The site on this target, the biotin carboxyl carrier protein subunit of acetyl-CoA carboxylase from Bacteroidota, posed a problem of mixed chemistry. Its strands and loops set small hydrophobic side chains among carboxylates and lysines, so a binder had to cover nonpolar surface without burying charges or backbone groups unpaired.

Target sequence: MATLGIGAGAGAVVPELKAPMPGMVLNLLVEPGQEVAKGDPVIVLEAMKMENVIKAPGDARVKALNVATGTAVEKGHLLITFEAR

Starting nanobody (VHH) sequence: QVQLVESGGGLVQPGGSLRLSCAASGSISSIYIMGWYRQAPGKQRELVAHIHSRGRTNYADSVKGRFTISRDNAKNTVYLQMNSLKPEDTAVYYCNEKSYPDSSDYYYSPIVYNSWGQGTQVTVSS

Predicted complex (target, then binder):
């Protein structure tokens, strides 16, 4: 049985952004359908009493926001799903 | 290193309108959010509205439907259109920005800069 999607994609996109640290989501800076470039601010996490801007890992379009304001996350928690622009 | 200059305050009767402006200058490339707070005498400063660098807006419940925040990126200016003003809206309105340093870490940056304007008085009185 063939695995779907192997070798089928045109242009690679980083498909997911995961939390780089534990914290609480303070702000969602993007919406589904919005285009981003690598390094663009997308989420603010509060960690250790500091606000941290979390940046897009690559050029993409936002497919889904997998968290809401007030969500507590651990490192590796899924934040955003992306698709090709 | 961001300087903020507010304008547009004044005296207006209930039901009236005002438009506040906040022009940003200086090191503006990493501004993540700009917005408006207000403080009435004897009260704590409260958020009114803010607009993110990516265009998303947020409003205090007390002003939803009456106030609109917008941005003119060419002029680095944020506006607050205030309609259907009430005596409860009387306050000093402050423009605020938060920004982060340009960083070699492309994954995240701490927000360490927080600048305020000097404020503009809005008075809603018959």

All structures and outcomes were computed, and none was checked by experiment. Residues were numbered sequentially along each chain, without an antibody scheme. Each mutant carried one or more swaps in the binder and was compared with the working design, the best sequence up to that point.

The first mutant was Ile33Ser + Ser109Tyr. Ile33, in CDR1, had no consistent partner, while Ser109, in CDR3, paired its backbone with that of target Val53 and hydrogen-bonded to target Lys55. Predicted binding was greatly reduced, and the model found no reliable binding arrangement. A tyrosine ring may have been too bulky where the two backbones met, although the swaps were not tested separately.

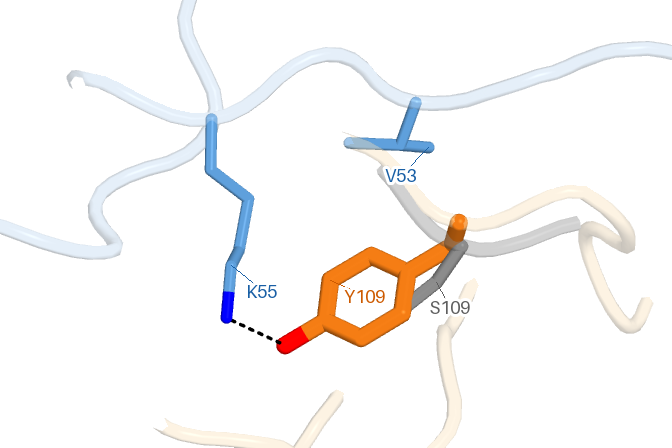
Ser109Tyr is shown with target Val53 and Lys55, with the old side chain in gray, the new one in orange and target residues in blue. Dashes in these pictures mark polar contacts in a single prediction; the text goes by what most predictions agree on, which may be fewer bonds.

Tyr107Trp + Ser109Tyr altered two CDR3 residues whose backbones bonded to those of target Lys55 and Val53, respectively. This mutant was far less likely to bind, by the model, and could not be placed with confidence. The recurrence of Ser109Tyr made it a plausible cause, but the larger ring at position 107 could also have contributed.

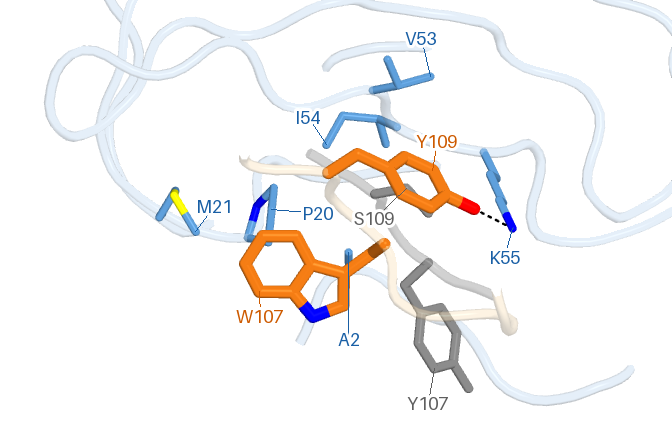
Tyr107Trp + Ser109Tyr is shown with target residues including Pro20, Met21, Val53, Ile54 and Lys55.

Arg54Glu + Ser109Gly reversed a charge in CDR2 and removed the serine side chain beside target Lys55. Arg54 had formed a salt bridge with target Asp40, lain against target Leu29 and made hydrogen bonds to target Gln34 and Glu35. Predicted affinity decreased sharply, leaving no dependable complex to inspect. Repulsion between the new glutamate and target Asp40, or a more flexible CDR3 lacking the serine hydroxyl, could each have been responsible.

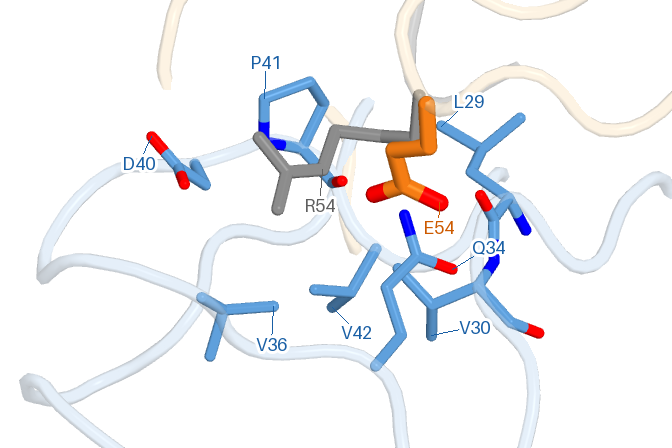
Arg54Glu is overlaid on the earlier design's pose, near target Leu29, Gln34, Asp40 and Pro41.

Lys98Pro replaced the CDR3 lysine that formed a salt bridge with target Glu51. The swap was computed to be unfavorable, and the binder's position became uncertain. Proline could not pair with a carboxylate and would also have constrained the backbone at the base of the loop, so the cost may have come from charge, shape or both.

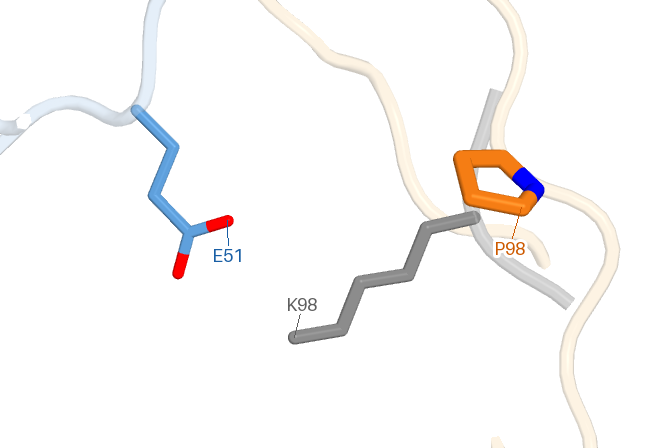
Lys98Pro is shown with target Glu51.

In Tyr100Lys, a CDR3 ring that rested on target Val53 gave way to a flexible cation. The mutant was expected to be a much weaker binder, and no well-defined complex emerged. Lysine probably covered the valine less well than a flat ring did, and it may have brought positive charge too near target Lys55.

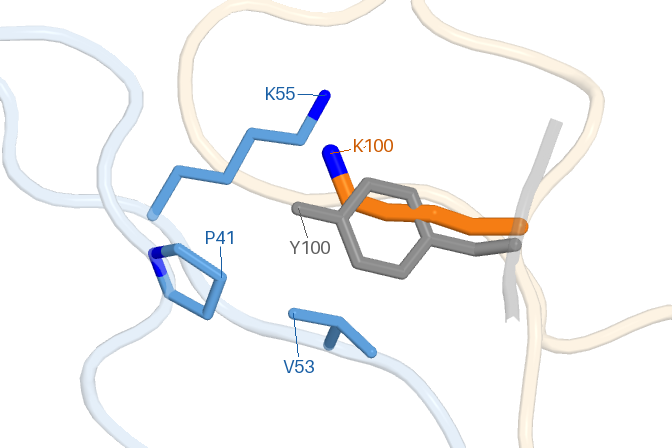
Tyr100Lys is shown with target Pro41, Val53 and Lys55.

Arg56Glu changed a CDR2 arginine that hydrogen-bonded to the backbone of target Leu28 and lay against target Glu31. Predicted affinity decreased steeply, and the model did not settle on a placement. The likely explanation was that glutamate could not donate the hydrogen bond and presented a negative charge to an acidic part of the target.

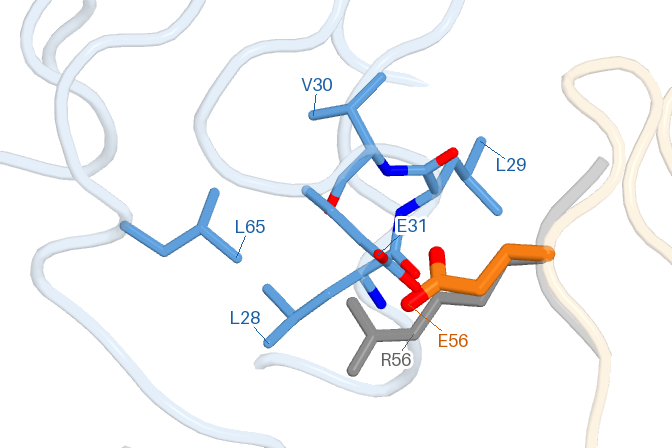
Arg56Glu is overlaid on the earlier design's pose, near target Leu28, Leu29, Val30 and Glu31.

Tyr100Arg put a guanidinium group in place of the ring over target Val53. By the model, this mutant was much less likely to bind, and its contacts could not be assigned reliably. Together with the lysine result, this suggested that a long, positively charged side chain was a poor substitute for aromatic surface here.

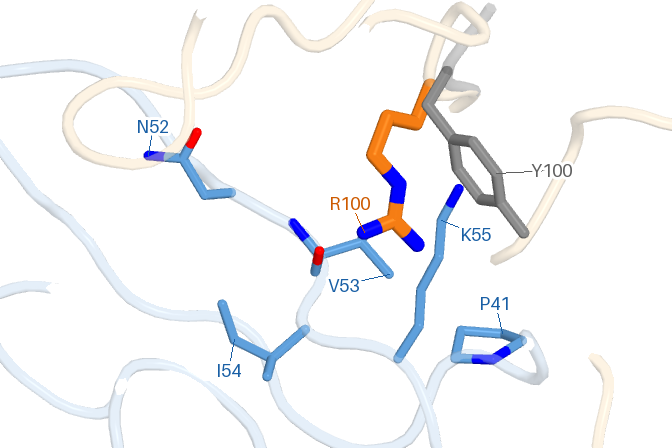
Tyr100Arg is overlaid on the earlier design's pose, near target Pro41, Val53 and Lys55.

Arg56Glu + Lys98Ser removed both the arginine beside target Leu28 and Glu31 and the lysine paired with target Glu51. The combination was computed to be strongly unfavorable and gave no trustworthy structure. Because Arg56Glu alone had produced a large loss, the result said little about serine at position 98.

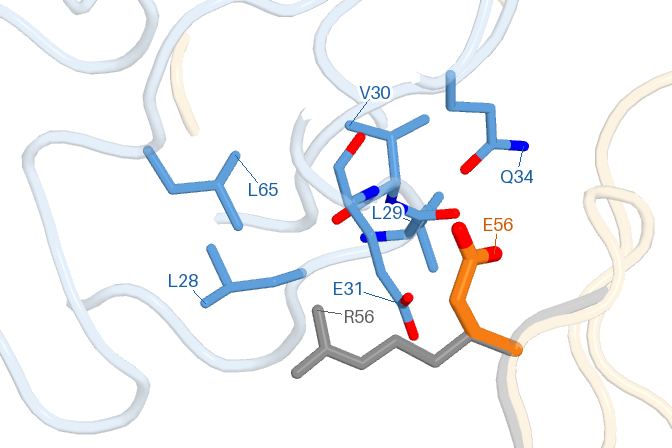
The Arg56Glu swap of this pair is overlaid on the earlier design's pose, near target Leu28, Leu29, Glu31 and Gln34.

Asn58Gly + Val112Trp involved a CDR2 asparagine with no persistent target contact and a CDR3 valine that only grazed target Met50. Predicted binding was greatly improved, and both swaps entered the working design. Neither new residue made a lasting contact, but the binder shifted on the target. Binder Ile33 now met target Pro41, while framework Tyr37 and His50 hydrogen-bonded to target Asn27 and the target Leu29 backbone, respectively. In exchange, binder Tyr32 left target Leu29 and Val44, and binder His52 also left that leucine. The gain therefore seemed indirect, perhaps arising from loop changes that brought the framework into play, and could not be assigned to either swap alone.

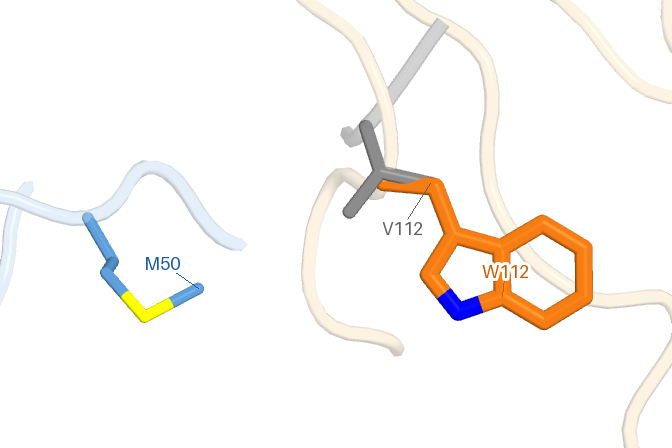
Val112Trp is shown with target Met50.

His52Asn shortened a CDR2 side chain that, in the shifted arrangement, sat against target Pro41. Predicted affinity increased, and the swap was carried forward. Asn52 kept the proline contact, binder Ile33 reached target Val53, and binder Arg54 gained a hydrogen bond to the backbone of target Lys38. A backbone hydrogen bond from binder Asp105 to target Lys55 was lost. The smaller residue may have let its neighbors settle closer to the target.

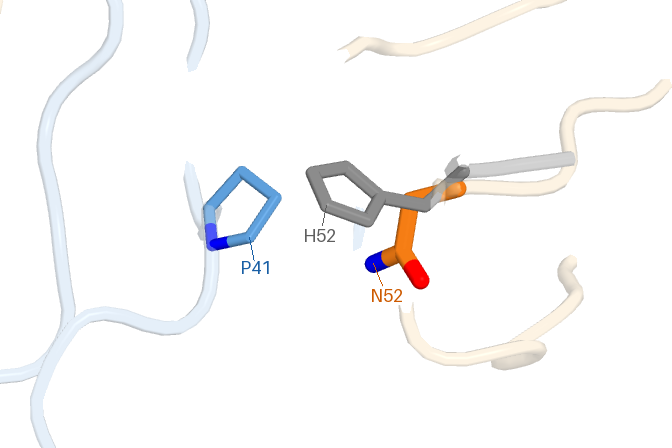
His52Asn is shown with target Pro41.

Arg54Gly + Tyr106Asp came next. Arg54 then engaged the target through the Lys38 backbone, Gly39 and a salt bridge with Asp40, whereas Tyr106, in CDR3, only brushed target Leu4 and Lys55. Predicted binding was essentially unchanged, and the swaps were not retained. Gly54 held no regular contact, and Asp106 stayed at the margin of target Lys55. The arginine thus appeared dispensable in this arrangement, possibly because binder Arg56 also paired with target Asp40, although compensation by Tyr106Asp could not be excluded.

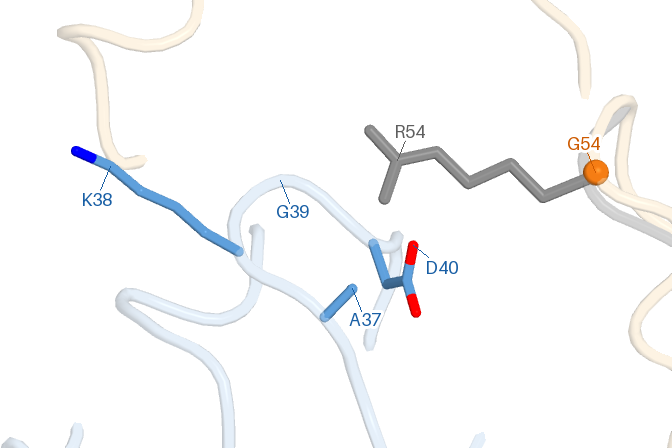
Arg54Gly is shown with target Ala37, Lys38, Gly39 and Asp40.

Arg56Tyr + Asn114His altered one residue each in CDR2 and CDR3. Arg56 now bonded to the backbone of target Glu35 and formed a salt bridge with target Asp40, while lying near the like charge of target Arg85. Asn114 hydrogen-bonded to target Glu51. The mutant was expected to be a far weaker binder, with no convincing docked position. Loss of the cation at position 56 would fit the earlier glutamate result, but the histidine may also have disturbed the bonding around target Glu51.

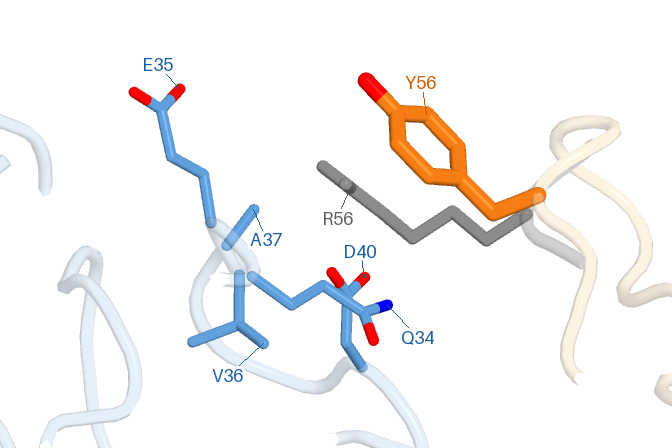
Arg56Tyr is overlaid on the earlier design's pose, near target Gln34, Glu35 and Asp40.

Tyr107Asp replaced a CDR3 residue that lay against target Leu4 and Pro57 and shared a backbone hydrogen bond with target Lys55. Predicted binding was reduced. Asp107 preserved the backbone bond but lost both packing contacts, which suggested that the ring supplied useful nonpolar coverage that a small carboxylate could not.

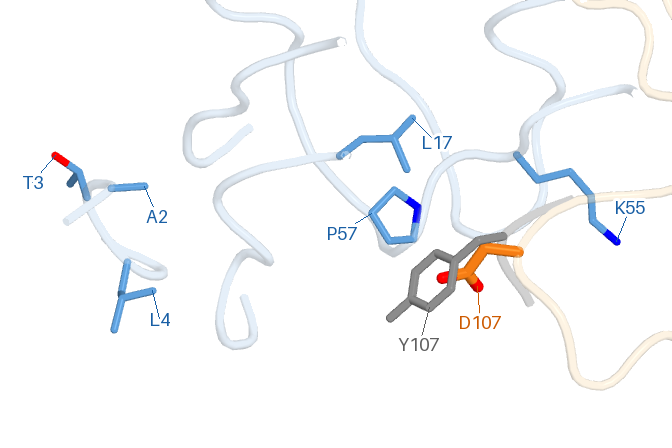
Tyr107Asp is shown with target residues including Leu4, Leu17, Lys55 and Pro57.

Tyr100Trp enlarged the ring that covered target Val53. Predicted affinity stayed about the same, and the working design kept tyrosine. Trp100 touched both Val53 and Pro41 of the target. Elsewhere, the backbone of binder Tyr106 bonded to target Lys55 and binder Ile111 met target Asn52, while binder Ile33 lost target Val53 and binder Ser109 lost its bond to target Lys55. These changes may have offset one another. Set beside the lysine and arginine mutants, the result pointed to a preference for an aromatic residue.

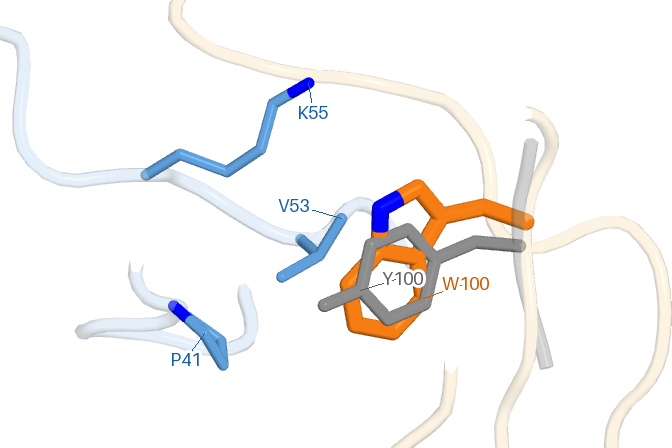
Tyr100Trp is shown with target Pro41, Val53 and Lys55.

Ile33Glu + Arg54Trp changed the isoleucine resting on target Pro41 and Val53 and the arginine that spanned target Lys38 to Asp40. The pair was computed to be highly unfavorable, and no clear binding mode remained. A carboxylate against nonpolar surface was a plausible cause. Since glycine had been tolerated at position 54 in another pair, any harm from tryptophan more likely reflected its bulk than the missing charge.

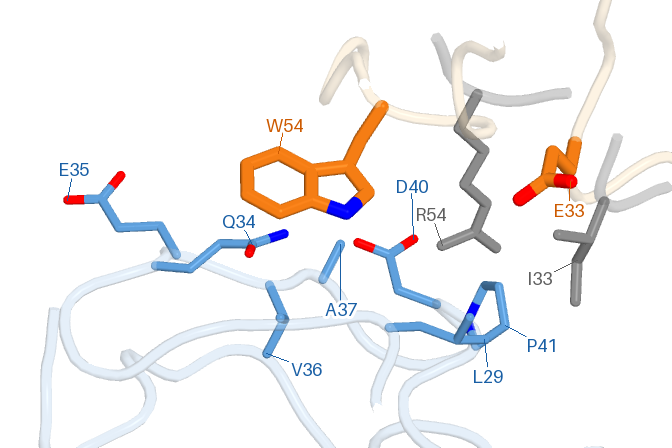
Ile33Glu + Arg54Trp is shown with target residues including Leu29, Glu35, Asp40 and Pro41.

Ile31Glu + Tyr113Glu introduced carboxylates at a CDR1 and a CDR3 position, neither of which had a stable target contact. The mutant was more likely to bind, by the model, and became the working design. Neither glutamate engaged the target; binder Ile111 gained contact with target Asn52, and binder Ile33 lost contact with target Val53. These small changes did not explain the gain.

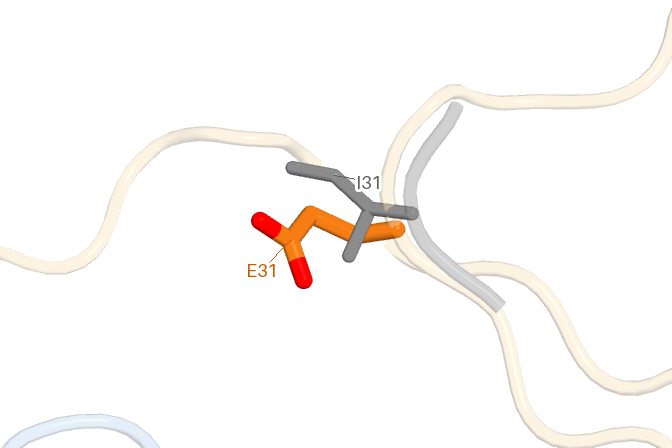
Ile31Glu is shown with no target residue near enough to be drawn.

The best design overall was therefore Ile31Glu + His52Asn + Asn58Gly + Val112Trp + Tyr113Glu. It was expected to be a much stronger binder than the starting nanobody, and its interface was modelled with confidence. Of the five new residues, only Asn52 made a sustained contact with the target.

Final sequence: QVQLVESGGGLVQPGGSLRLSCAASGSISSEYIMGWYRQAPGKQRELVAHINSRGRTGYADSVKGRFTISRDNAKNTVYLQMNSLKPEDTAVYYCNEKSYPDSSDYYYSPIWENSWGQGTQVTVSS

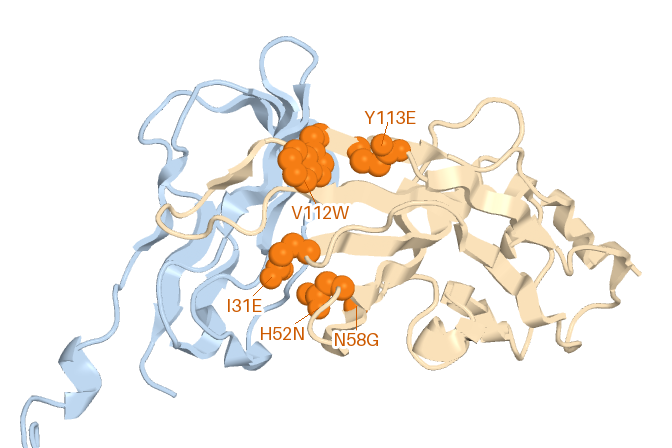
The whole final complex is shown with the target in pale blue, the binder in pale orange and the side chains that differ from the start as orange spheres.

Overall, the predictions favored a binder whose CDR3 ran alongside a target strand, with the backbones of binder Tyr107, Ser109 and Ile111 bonded to those of target Lys55, Val53 and Glu51. Aromatic side chains covered the adjacent surface. Tyrosine or tryptophan suited binder position 100, over target Val53, and tyrosine was preferred to aspartate at position 107, which in the final complex lay on target Leu17 and Pro20. Binder Tyr108, never varied, covered target Pro20, Met21 and Ile54. Serine remained the safest choice at position 109, though its replacements were only tested in pairs.

Around this core, the predictions favored cations facing the target's carboxylates, namely binder Arg56 at target Asp40 and binder Lys98, supported by Asn114, at target Glu51. Binder Arg54 appeared less essential. Target Pro41 was well served by nonpolar Ile33 and compact Asn52 of the binder, while framework Tyr37, Leu47 and His50 covered target Asn27 and Leu29, and framework Lys64 paired with target Glu31. Positions outside the contact surface also mattered, with Gly58 and Trp112 favored as one pair and Glu31 and Glu113 as another in the binder. The changes to avoid, by the model, were an acid at binder position 56 or 107, a cation at 100 and proline at 98, and, less certainly, an acid at 33, glutamate or tryptophan at 54, and tyrosine or glycine at 109.